Target, a DUF982 domain-containing protein from Nitrobacteraceae: MAWSDRFSDPIQIPNGDRIETLRDAGAYIARLPNCEYKTDAWRTATHLLIEAAEGAVSVELARFAILQAFAVEREKETLAL

Starting antibody Fv, with heavy (HC) and light (LC) chains each numbered sequentially: VH: QVQLQESGPGLVKPSETLSLTCTVSGFSISREIWHWVRQAPGKGLEWLGVIGSSGRTEYNTPFTSRLTISVDTSKNQFSLKLSSVTAADTAVYYCARTESSTFAHWGQGTLVTVSS VL: EIVLTQSPDFQSVTPKEKVTITCRASQSVGTALHWYQQKPDQSPKLLIKHASTLQSGIPSRFSGSGSGTDFTLTINSLEAEDAATYYCQQSRRSPRTFGQGTKLEIK

A model of the two together, with the target as the first chain:
Amino acid sequence: MAWSDRFSDPIQIPNGDRIETLRDAGAYIARLPNCEYKTDAWRTATHLLIEAAEGAVSVELARFAILQAFAVEREKETLAL
Amino acid sequence: QVQLQESGPGLVKPSETLSLTCTVSGFSISREIWHWVRQAPGKGLEWLGVIGSSGRTEYNTPFTSRLTISVDTSKNQFSLKLSSVTAADTAVYYCARTESSTFAHWGQGTLVTVSS
Amino acid sequence: EIVLTQSPDFQSVTPKEKVTITCRASQSVGTALHWYQQKPDQSPKLLIKHASTLQSGIPSRFSGSGSGTDFTLTINSLEAEDAATYYCQQSRRSPRTFGQGTKLEIK
Repeated sequence: MAWSDRFSDPIQIPNGDRIETLRDAGAYIARLPNCEYKTDAWRTATHLLIEAAEGAVSVELARFAILQAFAVEREKETLAL
Repeated sequence: QVQLQESGPGLVKPSETLSLTCTVSGFSISREIWHWVRQAPGKGLEWLGVIGSSGRTEYNTPFTSRLTISVDTSKNQFSLKLSSVTAADTAVYYCARTESSTFAHWGQGTLVTVSS
Repeated sequence: EIVLTQSPDFQSVTPKEKVTITCRASQSVGTALHWYQQKPDQSPKLLIKHASTLQSGIPSRFSGSGSGTDFTLTINSLEAEDAATYYCQQSRRSPRTFGQGTKLEIK
């Protein structure tokens, strides 16, 4: 498993590019504000991404964790309104 | 301090379903990924599977048809169900959490005996 | 699946001696090889992570080395409390697998 490994389907960033590889996901997460880094969903996604890049878990498990983190962000934005 | 505690019946009859719960304290279960590992008496350790915050799982290949791992975030718990057990499933069952891809945190373990 | 084979299966050693335990992987795991100590009726305890990094709180008499397929756990100046079974474990490829264990007894 390597950072160049691809997701089965690209992850679409809202208003932005697509995340196609584990490296793309890592780059996106590295640009997140510290307050988002510390959310439960993004912490879990980061752990699974690193494990997937090492080969310890599947790329798909990391993909779903990232999708969940985006879903949590949308819920937080809706409630804050 | 993260603490993990297994609970469940210590005796299960062959062909029935083994069911265990891991209670997590001092830490939100939603922040991490959680594993089950077992050890037959006098034998080595065997990884069973992992569950993430989305509820998605990954199982060790021999167990894919019999194993279900689930999470209950409202109780800060995750669970294991292993169906159609035989004497070969007699083991100490551990819940665990990985840190830097290693099992740095373990429950105390609970012995489950499969006997008629 | 990656099979990890430890050597020896069992060793009886005198306190203060140096002990070496080996772990061989059926295919390369890079440095994704970790070592655990397990005493009777206890959970495994992480000793060495990523081949050579000492886990916080573990005495410095424990050390690890190797990469690829061949790994070594070393205990310098063995103490009586080190009587335990030692396991290697790889995380390079799912499923995670463990070695069969090495039991150390101390006189």

All structures and outcomes here are computed predictions, and none comes from an assay.

Round 1 makes the mutation LC S94R in CDR-L3, where the serine shares a backbone-to-backbone hydrogen bond with target Gly55. The predicted consequence is weakened binding, so the starting design remains the template. The variant has no reliable pose. Arginine could in principle make the same backbone bond, which suggests that its bulk or charge is unwelcome beside this target loop.

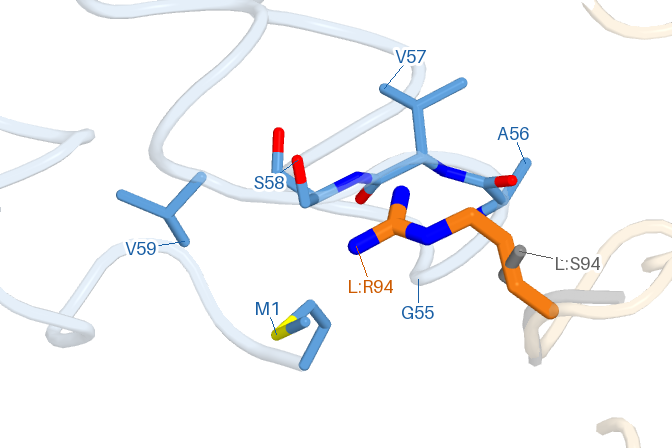
LC S94R near target Gly55, Ala56 and Val57, with the old side chain gray, the new one orange and target residues blue. Each close-up shows one of several predicted models, with close polar atoms joined by dashes; the text counts only contacts that most of the models share.

Round 2 tries HC S53G in CDR-H2, where the serine rests against Thr44 on a target helix. Modelled target engagement is reduced relative to the template, which is kept. The variant's placement is uncertain, but removing the side chain plausibly costs a small contact and loosens the antibody loop.

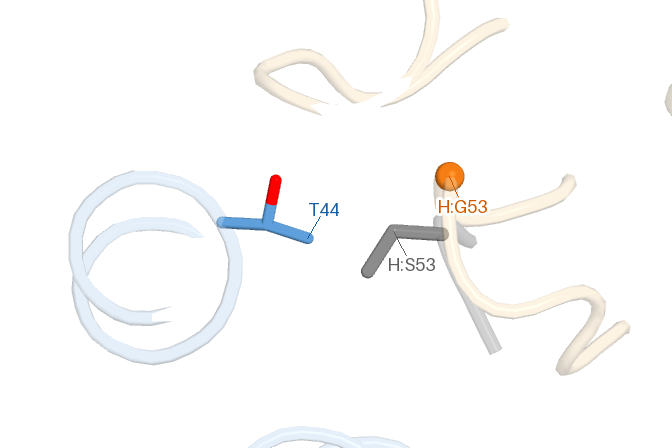
HC S53G beside target Thr44.

Round 3 combines HC R31Y + E58D. In CDR-H1, Arg31 forms a salt bridge with target Asp40 and a backbone hydrogen bond to Thr44, while lying near the like-charged Arg43. In CDR-H2, Glu58 lies against target Val57 and Ser58 and bonds to the latter's backbone. In the computed complex, the variant binds far less favorably than the template and is dropped. No dependable pose emerges. Aspartate may be too short to reach the target loop, or tyrosine may fit poorly.

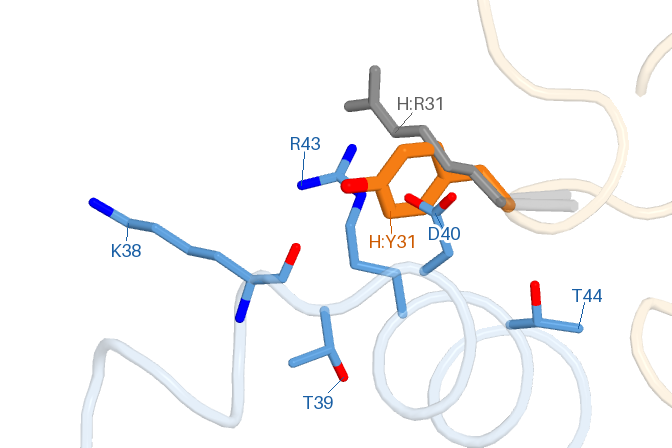
HC R31Y near target Asp40, Arg43 and Thr44.

Round 4 tests LC R96Y, replacing the CDR-L3 arginine that forms a salt bridge with target Glu51. The variant is predicted to behave as a compromised binder, and the template stands. Its contacts cannot be assigned with confidence, but a neutral tyrosine cannot make a salt bridge, so the lost charge pair is a likely cause.

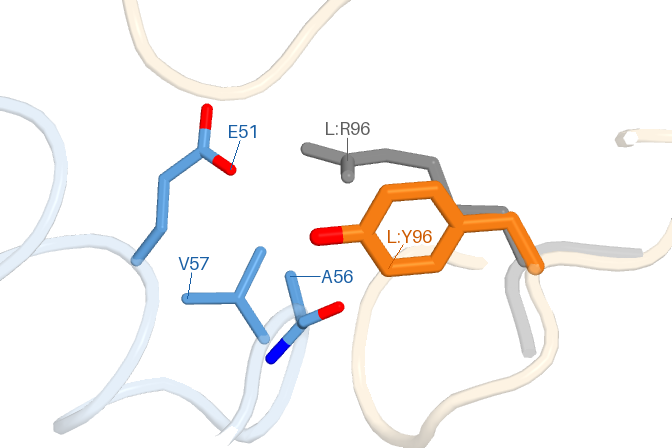
LC R96Y with target Glu51, Ala56 and Val57.

Round 5 pairs HC R31Y + I33A in CDR-H1. HC Arg31 meets target Asp40 and Thr44, and HC Ile33 makes a hydrophobic contact with target Leu48. The prediction flags this pair as probably much looser than the template, and it is discarded. With no trustworthy pose, the cause stays open. Alanine probably gives up packing, but the tyrosine shared with round 3 could account for both results.

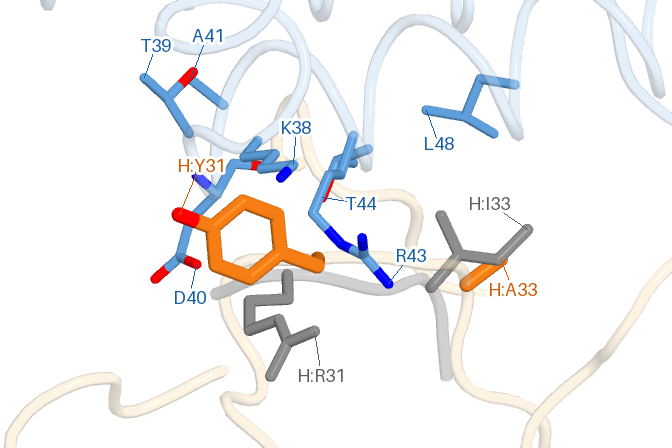
HC R31Y + I33A near target Asp40, Arg43, Thr44 and Leu48.

Round 6 introduces HC S30P + R31I. Both original residues make backbone hydrogen bonds to target Thr44, and the arginine also pairs with target Asp40. The computed effect on binding is strongly detrimental, leaving the template unchanged. The variant cannot be placed reliably. Proline and a beta-branched isoleucine both restrict the backbone and may distort CDR-H1, though their effects cannot be separated.

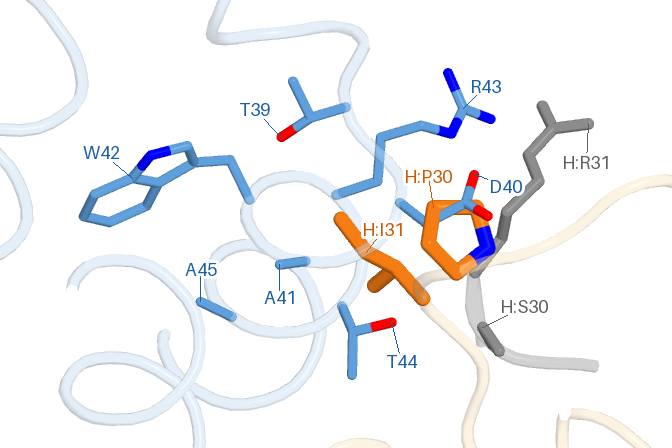
HC S30P + R31I near target Asp40, Arg43 and Thr44.

Round 7 makes HC R31G alone, at the arginine that sits close to both target Asp40 and Arg43. The predicted consequence is strengthened binding, and this variant becomes the template. Glycine only grazes the target, but the pose shifts: HC Ile33 now meets target Glu51, and HC Ser53 hydrogen-bonds to target Thr44. Shedding bulk and a repulsive charge probably lets the neighbors settle against the helix. A residue can make a salt bridge and still cost more than it contributes.

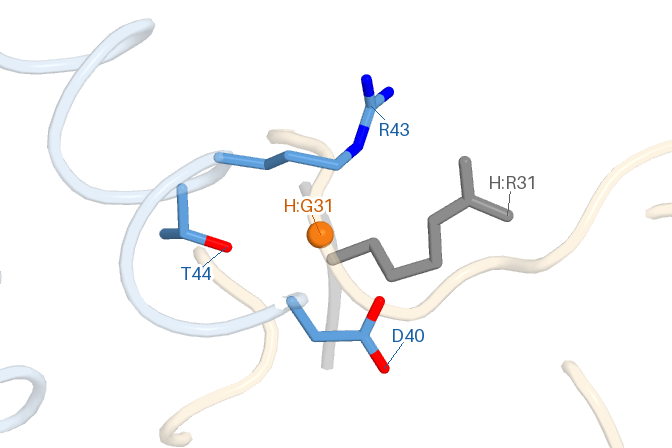
HC R31G with target Asp40, Arg43 and Thr44.

Round 8 applies HC S30I + T98N. In the new template, HC Ser30 leans on target Asp40, and Thr98 in CDR-H3 hydrogen-bonds to target Glu51. Predicted engagement is sharply reduced, and neither mutation is kept. There is no firm pose to inspect. Both changes replace a small hydroxyl residue with a larger one, so crowding at either site is possible.

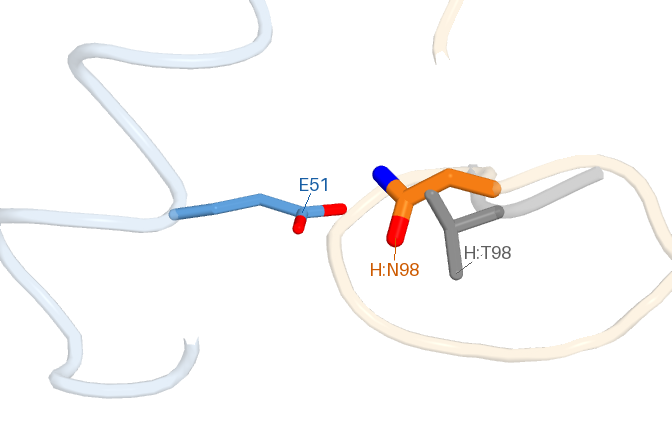
HC T98N beside target Glu51.

Round 9 tries HC R56Q in CDR-H2, where the arginine lies against target Phe64. In the modelled complex, the variant binds more favorably than the template and replaces it. Glutamine nestles among target Leu48, Leu61, Phe64, Ala65 and Gln68 and hydrogen-bonds to Gln68, although HC Thr98 loses its bond to target Glu51. A shorter, neutral side chain probably suits this largely hydrophobic patch, while its amide satisfies the polar edge.

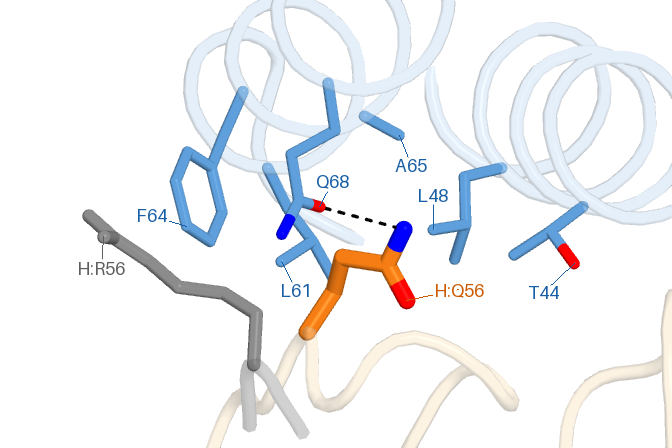
HC R56Q among target Leu48, Leu61, Phe64, Ala65 and Gln68.

Round 10 combines HC G31D + E58T. HC Gly31 now makes a backbone hydrogen bond to target His47, while HC Glu58 touches target Val57, Ser58 and Leu61 and bonds to both the backbone and side chain of Ser58. The variant is predicted to be a severely compromised binder and is set aside. Its pose is unresolved. Aspartate could be repelled by target Asp40, and threonine probably lacks the reach of glutamate.

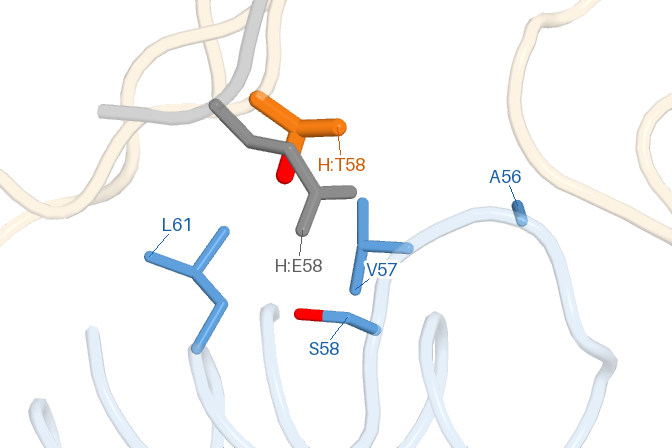
HC E58T near target Val57, Ser58 and Leu61.

Round 11 tests HC S30Y. The serine contacts target Asp40 and bonds through its backbone to target Arg43. The prediction marks the variant as probably looser than the template, so serine stays. Tyrosine preserves both interactions, but HC Glu32 and Ile33 lose their contacts with target His47. Accommodating the ring seems to displace the rest of CDR-H1, which shows why a mutation's neighbors need checking too.

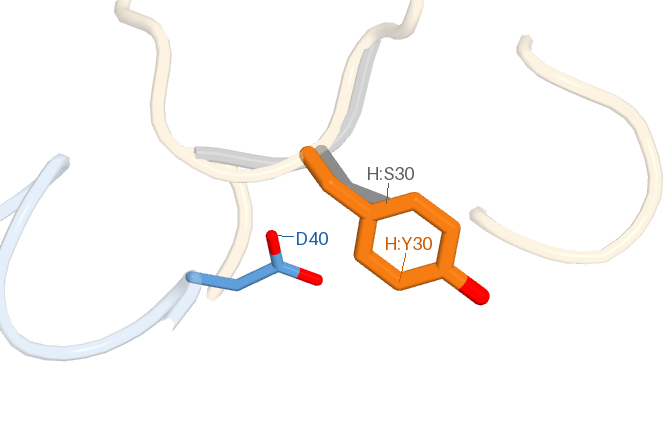
HC S30Y beside target Asp40.

Round 12 makes LC R96N, at the arginine paired with target Glu51. The expected effect on binding is highly detrimental, and the template is retained. No convincing pose is found. Asparagine is both uncharged and short, so, as with tyrosine, the missing salt bridge is a reasonable explanation.

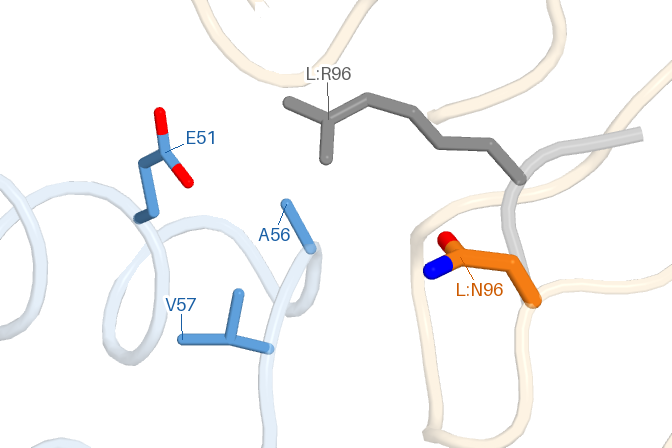
LC R96N with target Glu51, Ala56 and Val57.

Round 13 joins HC S54N + LC R96K. Ser54 in CDR-H2 only brushes target Gln68, and LC Arg96 holds its salt bridge to target Glu51. The predicted consequence is greatly weakened binding, and both mutations are dropped. The variant's geometry is uncertain. Lysine keeps the positive charge, so arginine's reach and flat guanidinium group may matter as well, but the HC asparagine could also be responsible.

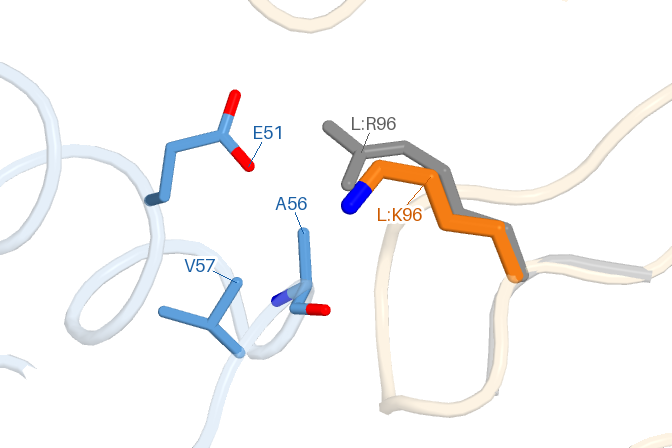
LC R96K with target Glu51, Ala56 and Val57.

Round 14 tries LC S91D in CDR-L3, where the serine's backbone bonds to that of target Ala56. Computed engagement is reduced relative to the template, which stays in place. Aspartate keeps the bond and rests on Ala56, and HC Thr98 regains its bond to target Glu51. However, the new carboxylate lies near target Glu54, and that repulsion probably outweighs the added contacts.

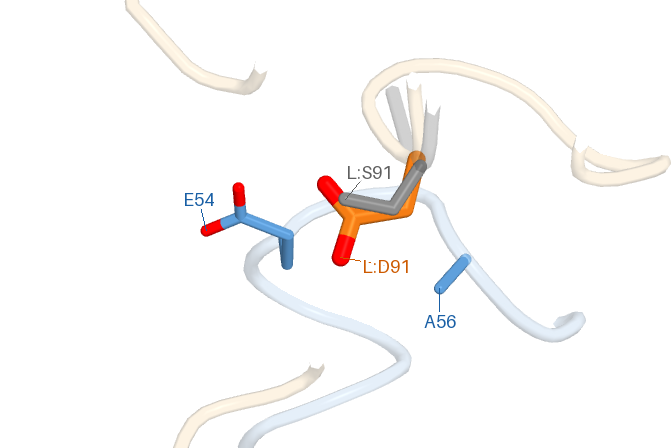
LC S91D near target Glu54 and Ala56.

Round 15 tests HC G31T, at the glycine whose backbone bonds to target His47. In the predicted complex, the variant binds far less favorably than the template, so glycine is kept. Threonine presses against target Asp40 and Arg43, HC Ser30 gains a hydrogen bond to Asp40, and LC Ser94 touches target Val57. Meanwhile, HC Glu32 loses its salt bridge to target Arg43, and HC Ile33 leaves target His47. Even a modest side chain here appears to disrupt more valuable contacts next door.

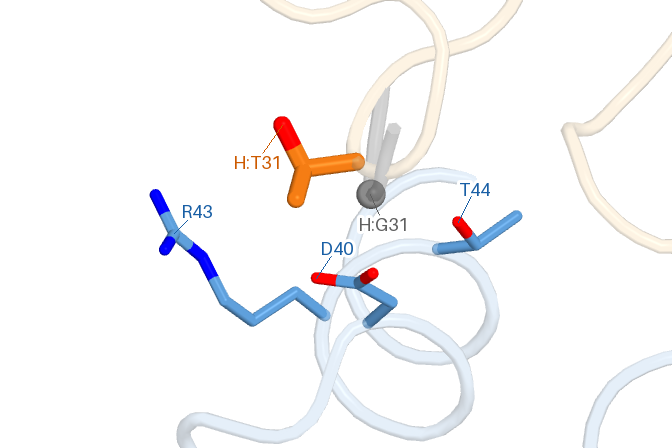
HC G31T with target Asp40, Arg43 and Thr44.

Round 16 combines HC S54G + T98S, at residues that make only glancing contact with target Gln68 and Glu51, respectively. The predicted effect on binding is favorable, and both mutations enter the template. HC Gly54 bonds through its backbone to Gln68, and HC Ser98 hydrogen-bonds to Glu51. More of CDR-H3 engages too: Glu99 meets target His47, Ser100 bonds to target Glu54, and the Ser101 backbone bonds to target Glu51. Smaller residues may let both loops sit closer, though neither mutation can be credited alone.

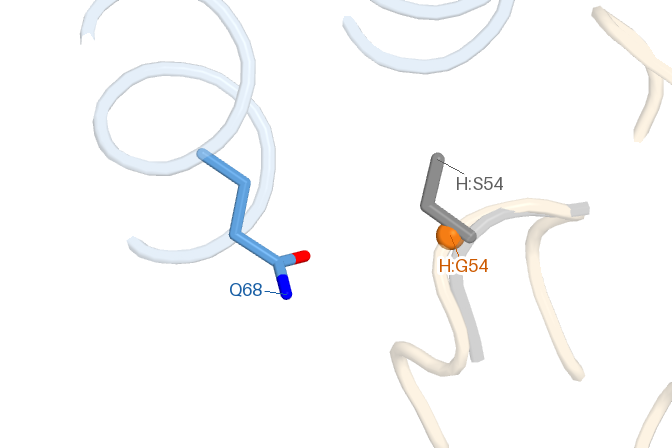
HC S54G beside target Gln68.

The best design overall carries HC R31G + S54G + R56Q + T98S and is predicted to bind far better than the start: VH: QVQLQESGPGLVKPSETLSLTCTVSGFSISGEIWHWVRQAPGKGLEWLGVIGSGGQTEYNTPFTSRLTISVDTSKNQFSLKLSSVTAADTAVYYCARSESSTFAHWGQGTLVTVSS VL: EIVLTQSPDFQSVTPKEKVTITCRASQSVGTALHWYQQKPDQSPKLLIKHASTLQSGIPSRFSGSGSGTDFTLTINSLEAEDAATYYCQQSRRSPRTFGQGTKLEIK

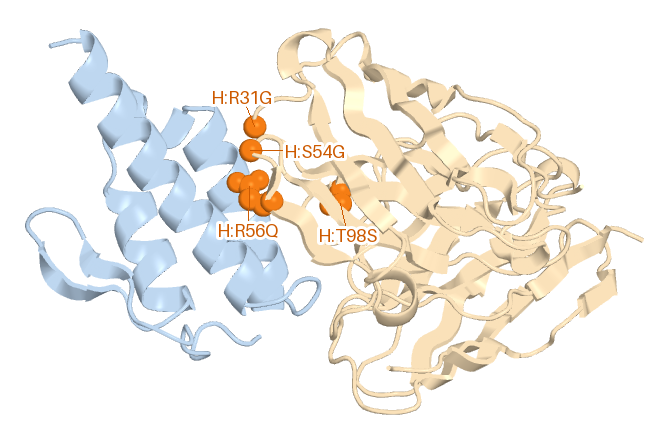
The final complex, with the target pale blue, the binder pale orange and side chains that differ from the start as orange spheres.

Against this target, the predictions favor compact loops that fit closely along the helical surface from Asp40 to Glu54. HC Glu32 supplies an acid for target Arg43 and His47, and HC Ile33 offers hydrophobic packing against His47, Leu48 and Glu51. Small residues beside them, HC Ser30 and especially Gly31, appear to make that fit possible. HC Ser53 bonds to target Thr44, while the acidic target residues Glu51 and Glu54 are met by LC Arg96 and the serines at HC 98, 100 and 101.

Around target Phe64 and Gln68, the predictions favor a neutral glutamine at HC 56. Glycine at HC 54 is supported only together with serine at HC 98. The target loop from Gly55 to Ser58 is held by the long side chain of HC Glu58 and the backbones of LC Ser91 and Ser94.

The predictions argue against bulk at HC 30 or 31, a negative charge at LC 91, arginine at LC 94, glycine at HC 53, and giving up LC Arg96. They favor side chains that complement the local charge while leaving their neighbors room to reach the target.